Mutations in a nanobody modelled against ribosomal protein bS6

The binder covered a face of small ribosomal subunit protein bS6, from the Patescibacteria group, formed mainly by strands and an adjoining loop. This surface mixed hydrophobic and aromatic side chains with several arginines and lysines. The binder was a nanobody of 116 residues. All structures and binding changes described here were computed, and none was observed in an experiment.

Target sequence: MRKYRLILVLKSDIKKEEKQKLLDDVKKWAGKISEEKVEEIGEKKFAYTIKHEKKGDYVMIRFSSERVEGDLEKRILMQNSVLRHLLIRD

Starting nanobody: QVQLVESGGGLVQPGGRLRLSCAASGFTFSLFFMQWYRQSPGTERELVAAILPDVGVTDYGDSVKGRFTISRDNAKTTVYLEMNSLKPEDTATYYCSASDSRGTYWGRGTQVTVSS

Computed backbone of the complex, before any changes:
């Protein structure tokens, strides 16, 4: 069992319902996970521009898993609402 | 070519302090998530601290929260770890790492030993 942190930088104008669905989908795409916790870090201005955006909404998802599904990051990359992501194994 | 070079490790007494530095080159530093990990013999490495690329948003492992502070200087392409109130349990090799969507890069590590 390994602990992971998934950081998502979302478009700041994403609707609340769309954001919640994305977060729910990401948890499903990760596979069998447990002890998941979602931390809303909030809107932050970039020191640079990402995909023509000057700010983003930061969310961190902490979870435990024996094995993260291999296509998780690929599915995240396909989401237009996600400016950046980072999957970190603790 | 990505390079991460840690420095500042050493031997220190319990209750002491150290400052680790990680000099980075070969990538656009301001766009990378930077982290410190540590590993003791016979254990898996564990996250110590992380700092996001564009704001002072930080996160810490539970065992070091309140004692350690991560910071970054984008102009010097350097990440720091201020370590206060050191305990023998903090003895480990400390690794700097840099992450983006493509993967994670690691330094060679610097040894920190906390012993009386």

Residues were numbered sequentially along each chain, without an antibody numbering scheme, and those of bS6 are marked "target" throughout. Each design was made from the best one so far, the incumbent, and compared with it.

The first design, L31D/F33W, altered CDR1. L31 had rested against target Y48 and made a backbone hydrogen bond to target R84, while F33 had contacted target I7, R84 and L86. Computed binding stayed about the same, and the starting sequence remained the incumbent. D31 kept the backbone bond but lost target Y48, and W33 retained only target I7 and L86. In CDR2, D54 gained a hydrogen bond to target Y48 and a salt bridge to target R84, which may have offset the losses.

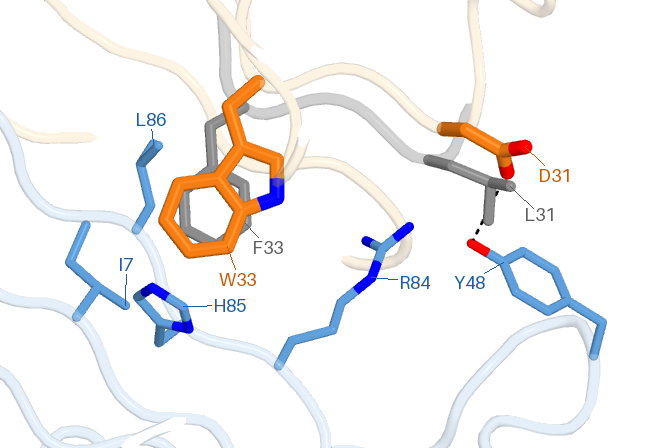
L31D/F33W near target I7, Y48, R84 and L86, with old side chains in gray, new ones in orange and target residues in blue. Each close-up shows one of several predicted models, with close polar atoms joined by dashes; only those that persist from model to model count as bonds in the text.

S101Y replaced a CDR3 serine that only grazed target H85. Predicted affinity was essentially unchanged, and the mutation was not kept. The tyrosine reached L77 on a target helix, but this hydrophobic contact apparently added little.

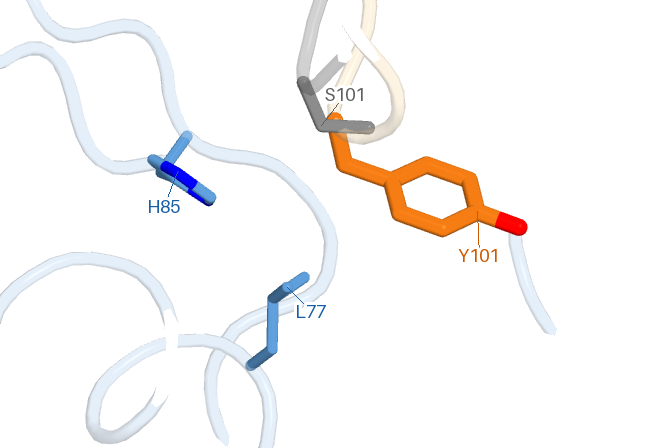
S101Y with target L77 and H85.

D54R/V57P changed two CDR2 residues. D54 had lain against target F46 and Y48 and hydrogen-bonded to target Y58, and V57 had touched target I41 and K44. The design was predicted to bind worse and was discarded. It could not be placed reliably on the target. Arginine may have been too long or too positive for this basic surface, or proline may have distorted the backbone, but the effects were not separated.

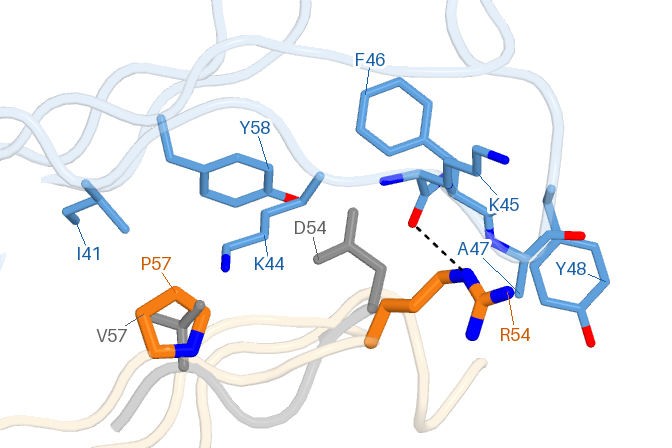
D54R/V57P with target I41, K44, F46, Y48 and Y58.

In F33Y/S99T, both original residues had contacted target L86, and F33 had also met target I7 and R84. Computed binding went down, so neither mutation was retained. The modelled complex was too uncertain to show contacts. An added hydroxyl or methyl group might have crowded the area around target L86, though neither could be singled out.

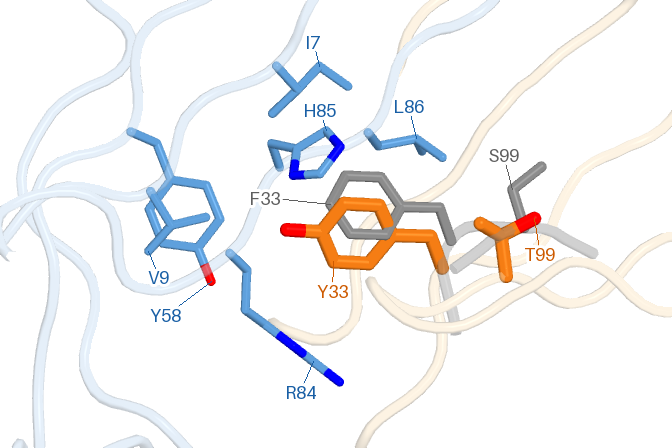
F33Y/S99T with target I7, R84 and L86.

L52Y exchanged a CDR2 leucine that sat against target I7 and Y58. The mutation was predicted to diminish binding and was dropped. No dependable arrangement of the complex emerged, so it could only be inferred that a longer, rigid ring with a polar tip fitted this hydrophobic spot poorly.

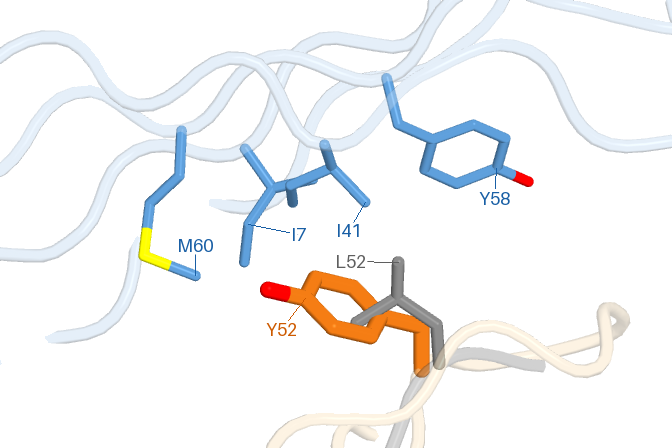
L52Y with target I7, I41, Y58 and M60.

L31Y/S101E combined mutations in CDR1 and CDR3. L31 had contacted target Y48 and bonded through its backbone to target R84, while S101 had been at the fringe of target H85. Predicted affinity rose sharply, and this design became the incumbent. Y31 preserved the leucine's contacts, lay against target R84 and added a further hydrogen bond to it. E101 contacted the same arginine and formed a salt bridge, and D54 gained contact with target A47. Surrounding target R84 with an aromatic ring and a carboxylate probably explained the gain, although the share of each mutation was unknown.

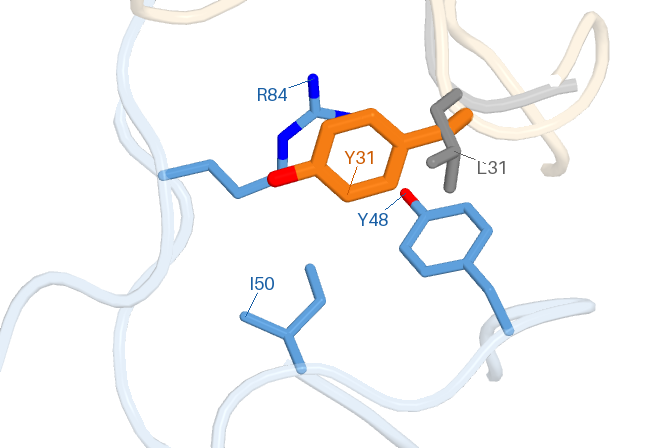
L31Y with target Y48, I50 and R84.

T104R lengthened a CDR3 residue that had no persistent contact with the target. Computed binding hardly moved, and threonine was retained. The arginine merely brushed target L86 and L87, neither of which offered a complementary charge. Meanwhile, D54 lost contact with target Y48, and S99 with target L86.

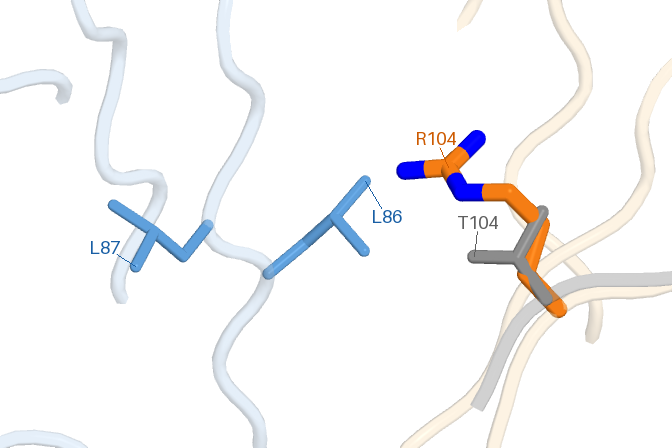
T104R with target L86 and L87.

The next design was D54R/E101D. In the incumbent, D54 lay along target F46, A47 and Y48 and bonded to the backbone of target A47, while E101 formed the salt bridge to target R84. This design was expected to be a much weaker binder and was rejected. Its position on the target was unresolved. The shorter aspartate may have fallen short of target R84. Both designs containing D54R had fared poorly, which cast suspicion on the arginine without isolating its effect.

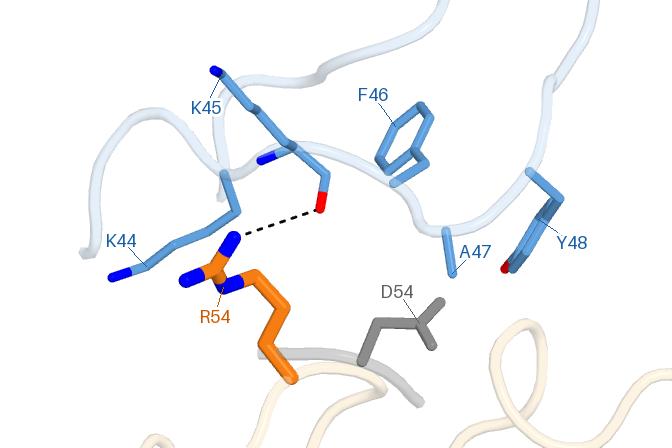
D54R with target K44, F46, A47 and Y48.

V57M replaced a CDR2 valine that now touched target I41 alone. The design was predicted to bind about as well as the incumbent and was not adopted. Methionine met the same isoleucine and found no further partner, suggesting that extra length had little use here. D54 lost contact with target A47 and Y48, and V55 with target Y58.

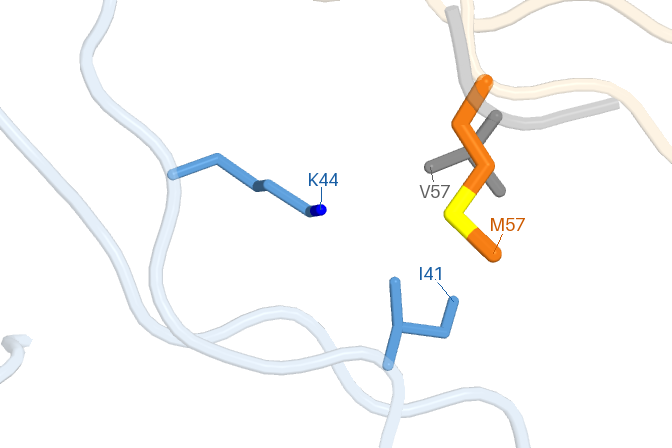
V57M with target I41 and K44.

D100E extended a CDR3 aspartate that had only marginal contact with target R84 and L86. Predicted affinity held level, and the incumbent stood. Glutamate remained just as peripheral and made no salt bridge, while V55 lost contact with target Y58. Placing an acid near an arginine was evidently not enough to pair them.

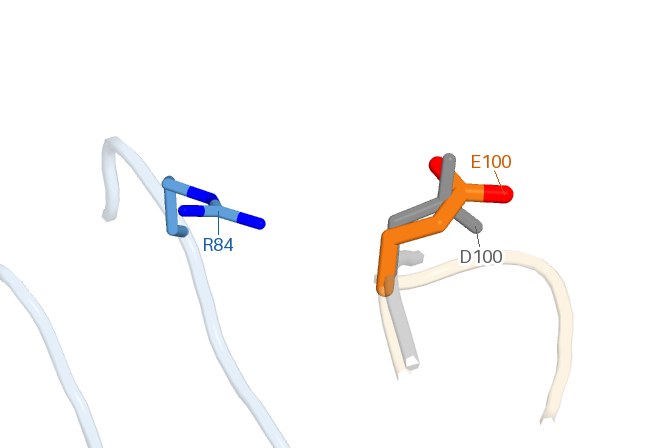
D100E with target R84.

D54N substituted an amide for the carboxylate that lay along target F46, A47 and Y48 and bonded to the backbone of target A47. The mutation was predicted to boost binding and joined L31Y/S101E in the incumbent. N54 kept those contacts and added a hydrogen bond to the backbone of target Y48. S30 gained a backbone hydrogen bond to that tyrosine and E101 gained contact with target H85, although Y31 lost contact with target Y48. Asparagine is close to aspartate in size but can donate as well as accept hydrogen bonds, which probably suited the exposed backbone of the target loop.

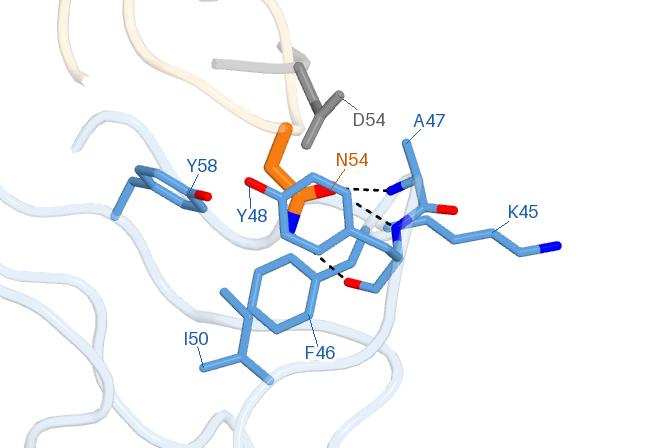
D54N with target F46, A47, Y48 and Y58.

Q35F introduced a ring at the end of CDR1, where glutamine had scarcely reached target L86. Computed binding fell, and the mutation was set aside. F35 contacted target L86 and I88, and new interactions linked Y31 to target Y48, N54 to target Y58 and D62 to target K3. However, N54 lost its bonds to the backbone of target A47 and Y48, and S30 lost its bond to target Y48. The ring may have shifted the binder at the expense of its hold on the loop.

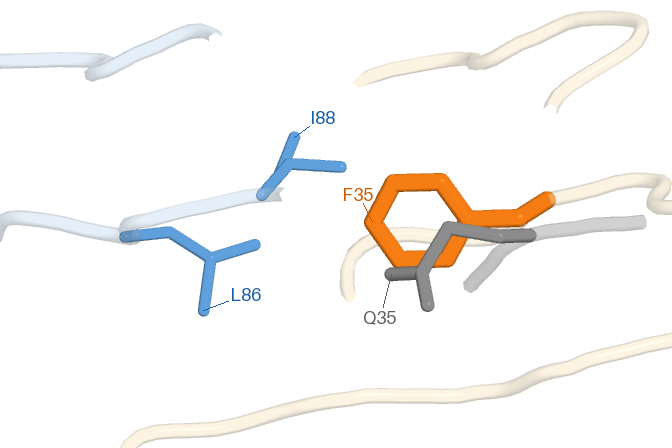
Q35F with target L86 and I88.

P53F/V55E altered the residues flanking N54. P53 had lightly touched target Y48, Y58 and R84, and V55 had nestled against target K44, F46 and Y58. The design was predicted to bind far worse and went no further. F53 contacted target Y58, and Y31 regained target Y48, but E55 kept only target K44, without a salt bridge. Hydrogen bonds were lost from S30 to target Y48, N54 to target A47 and framework Y37 to target R89. Removing the proline may have reshaped CDR2, or a charge may have been unwelcome beside the target's aromatic rings.

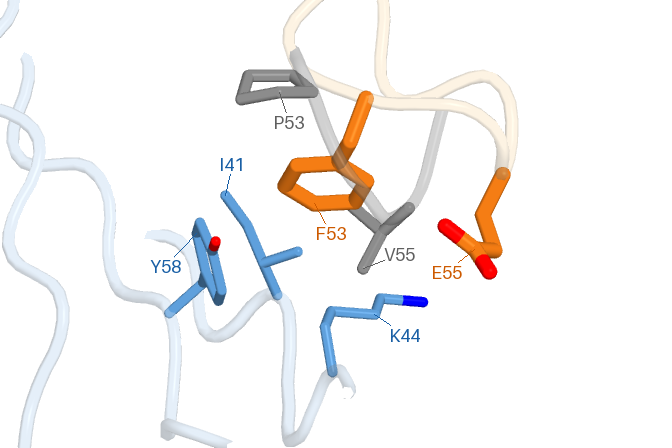
P53F/V55E with target I41, K44 and Y58, the old binder laid onto the new pose.

D59F replaced a CDR2 aspartate that formed salt bridges with target R5 and R62 and touched target M60. Computed binding went up substantially, and the mutation was carried forward. F59 lay against target R5, I7, M60 and I88. Elsewhere, E101 gained a hydrogen bond to the backbone of target H85, and L52 lost contact with target I7. Despite the flanking arginines, this site seemed mainly hydrophobic, and covering it probably outweighed salt bridges that had to compete with water.

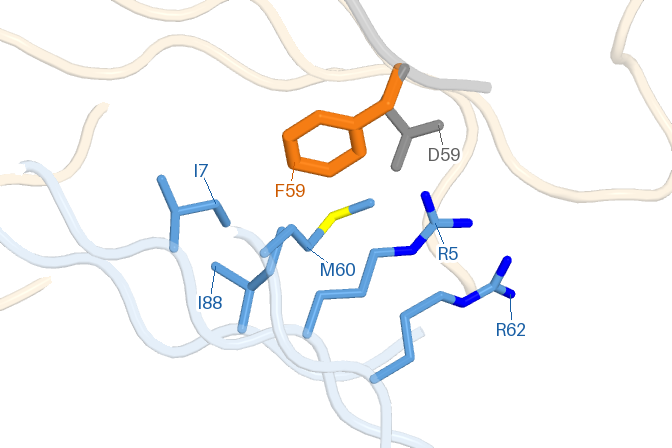
D59F with target R5, I7, M60, R62 and I88.

F33E put an acid in place of the CDR1 ring that contacted target R84 and L86. Predicted affinity was about the same, and phenylalanine stayed. E33 formed a salt bridge with target R5 and touched target I88. Y31 regained target Y48 but lost a hydrogen bond to target R84, Y37 switched from target R89 to target D90, and framework E44 lost its salt bridge with target R2. The gains and losses appeared to balance, suggesting that a ring was not essential here.

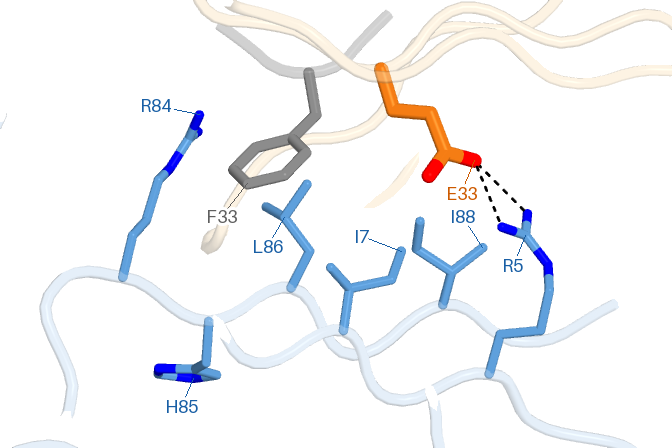
F33E with target R5, R84, L86 and I88.

F59L reduced the side chain that covered target R5, I7, M60 and I88. No clear change in binding was predicted, and F59 was kept. Leucine held only target I7 and M60, while L52 recovered target I7 and framework L47 lost target R5. This suggested that hydrophobic character mattered more at this position than aromaticity.

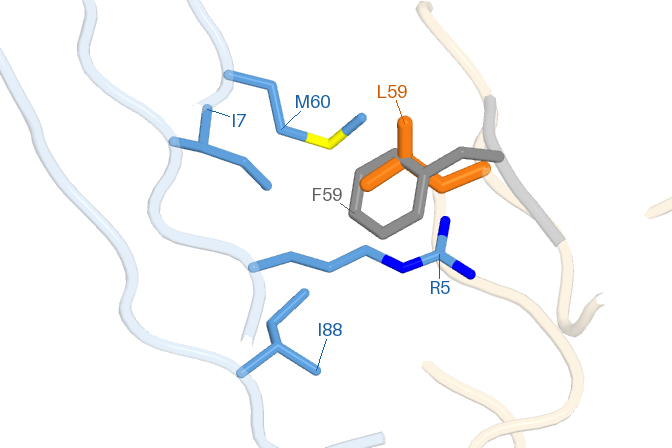
F59L with target R5, I7, M60 and I88.

N54F replaced the asparagine that lay against target F46 and Y48 and bonded to the backbone of target A47 and Y48. Predicted affinity fell steeply, and the incumbent was unchanged. F54 contacted target Y48 and I50 but made none of those hydrogen bonds. S30 also lost its bond to target Y48, and V55 its contact with target F46. As the aspartate, asparagine and arginine designs had hinted, the position seemed to need a compact polar residue.

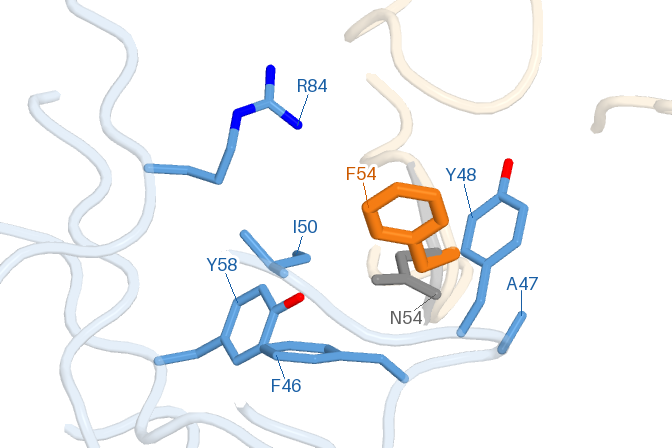
N54F with target F46, A47, Y48 and I50.

The best design overall carried L31Y/D54N/D59F/S101E. It had a confidently modelled interface and was expected to be a much stronger binder than the starting nanobody.

Final nanobody: QVQLVESGGGLVQPGGRLRLSCAASGFTFSYFFMQWYRQSPGTERELVAAILPNVGVTFYGDSVKGRFTISRDNAKTTVYLEMNSLKPEDTATYYCSASDERGTYWGRGTQVTVSS

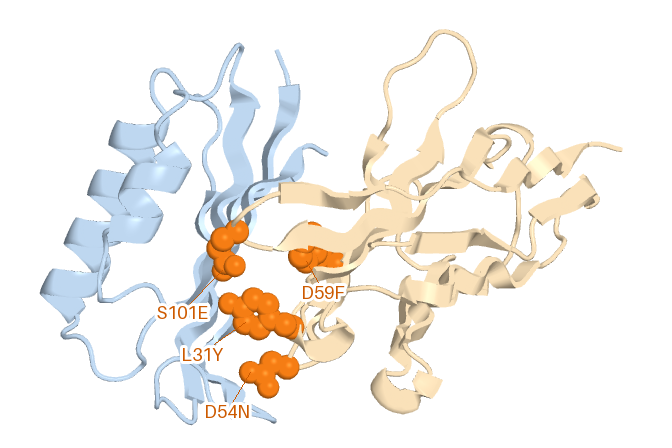
The final complex, with the target in pale blue, the binder in pale orange and side chains that differ from the start as orange spheres.

The predictions favored a binder that matched three parts of this target. Target R84 was best engaged by Y31 and E101 together, an aromatic hydrogen-bonding residue and an acid. The target loop from F46 to Y48 favored a small amide at binder position 54 that could bond to its backbone, supported by S30 and V55. The patch around target I7 and M60 favored a hydrophobic residue at binder position 59, with phenylalanine and leucine about equal. Framework Y37, E44, L47, Y60 and D62 completed the modelled interface, but were not varied.

Longer side chains at binder positions 57, 100 and 104 brought no predicted benefit. The predictions argued against tyrosine at binder position 52 and phenylalanine at 35 or 54, and against the combinations D54R/V57P, D54R/E101D, F33Y/S99T and P53F/V55E. Added bulk was disfavored where it came at the cost of hydrogen bonds to the target loop.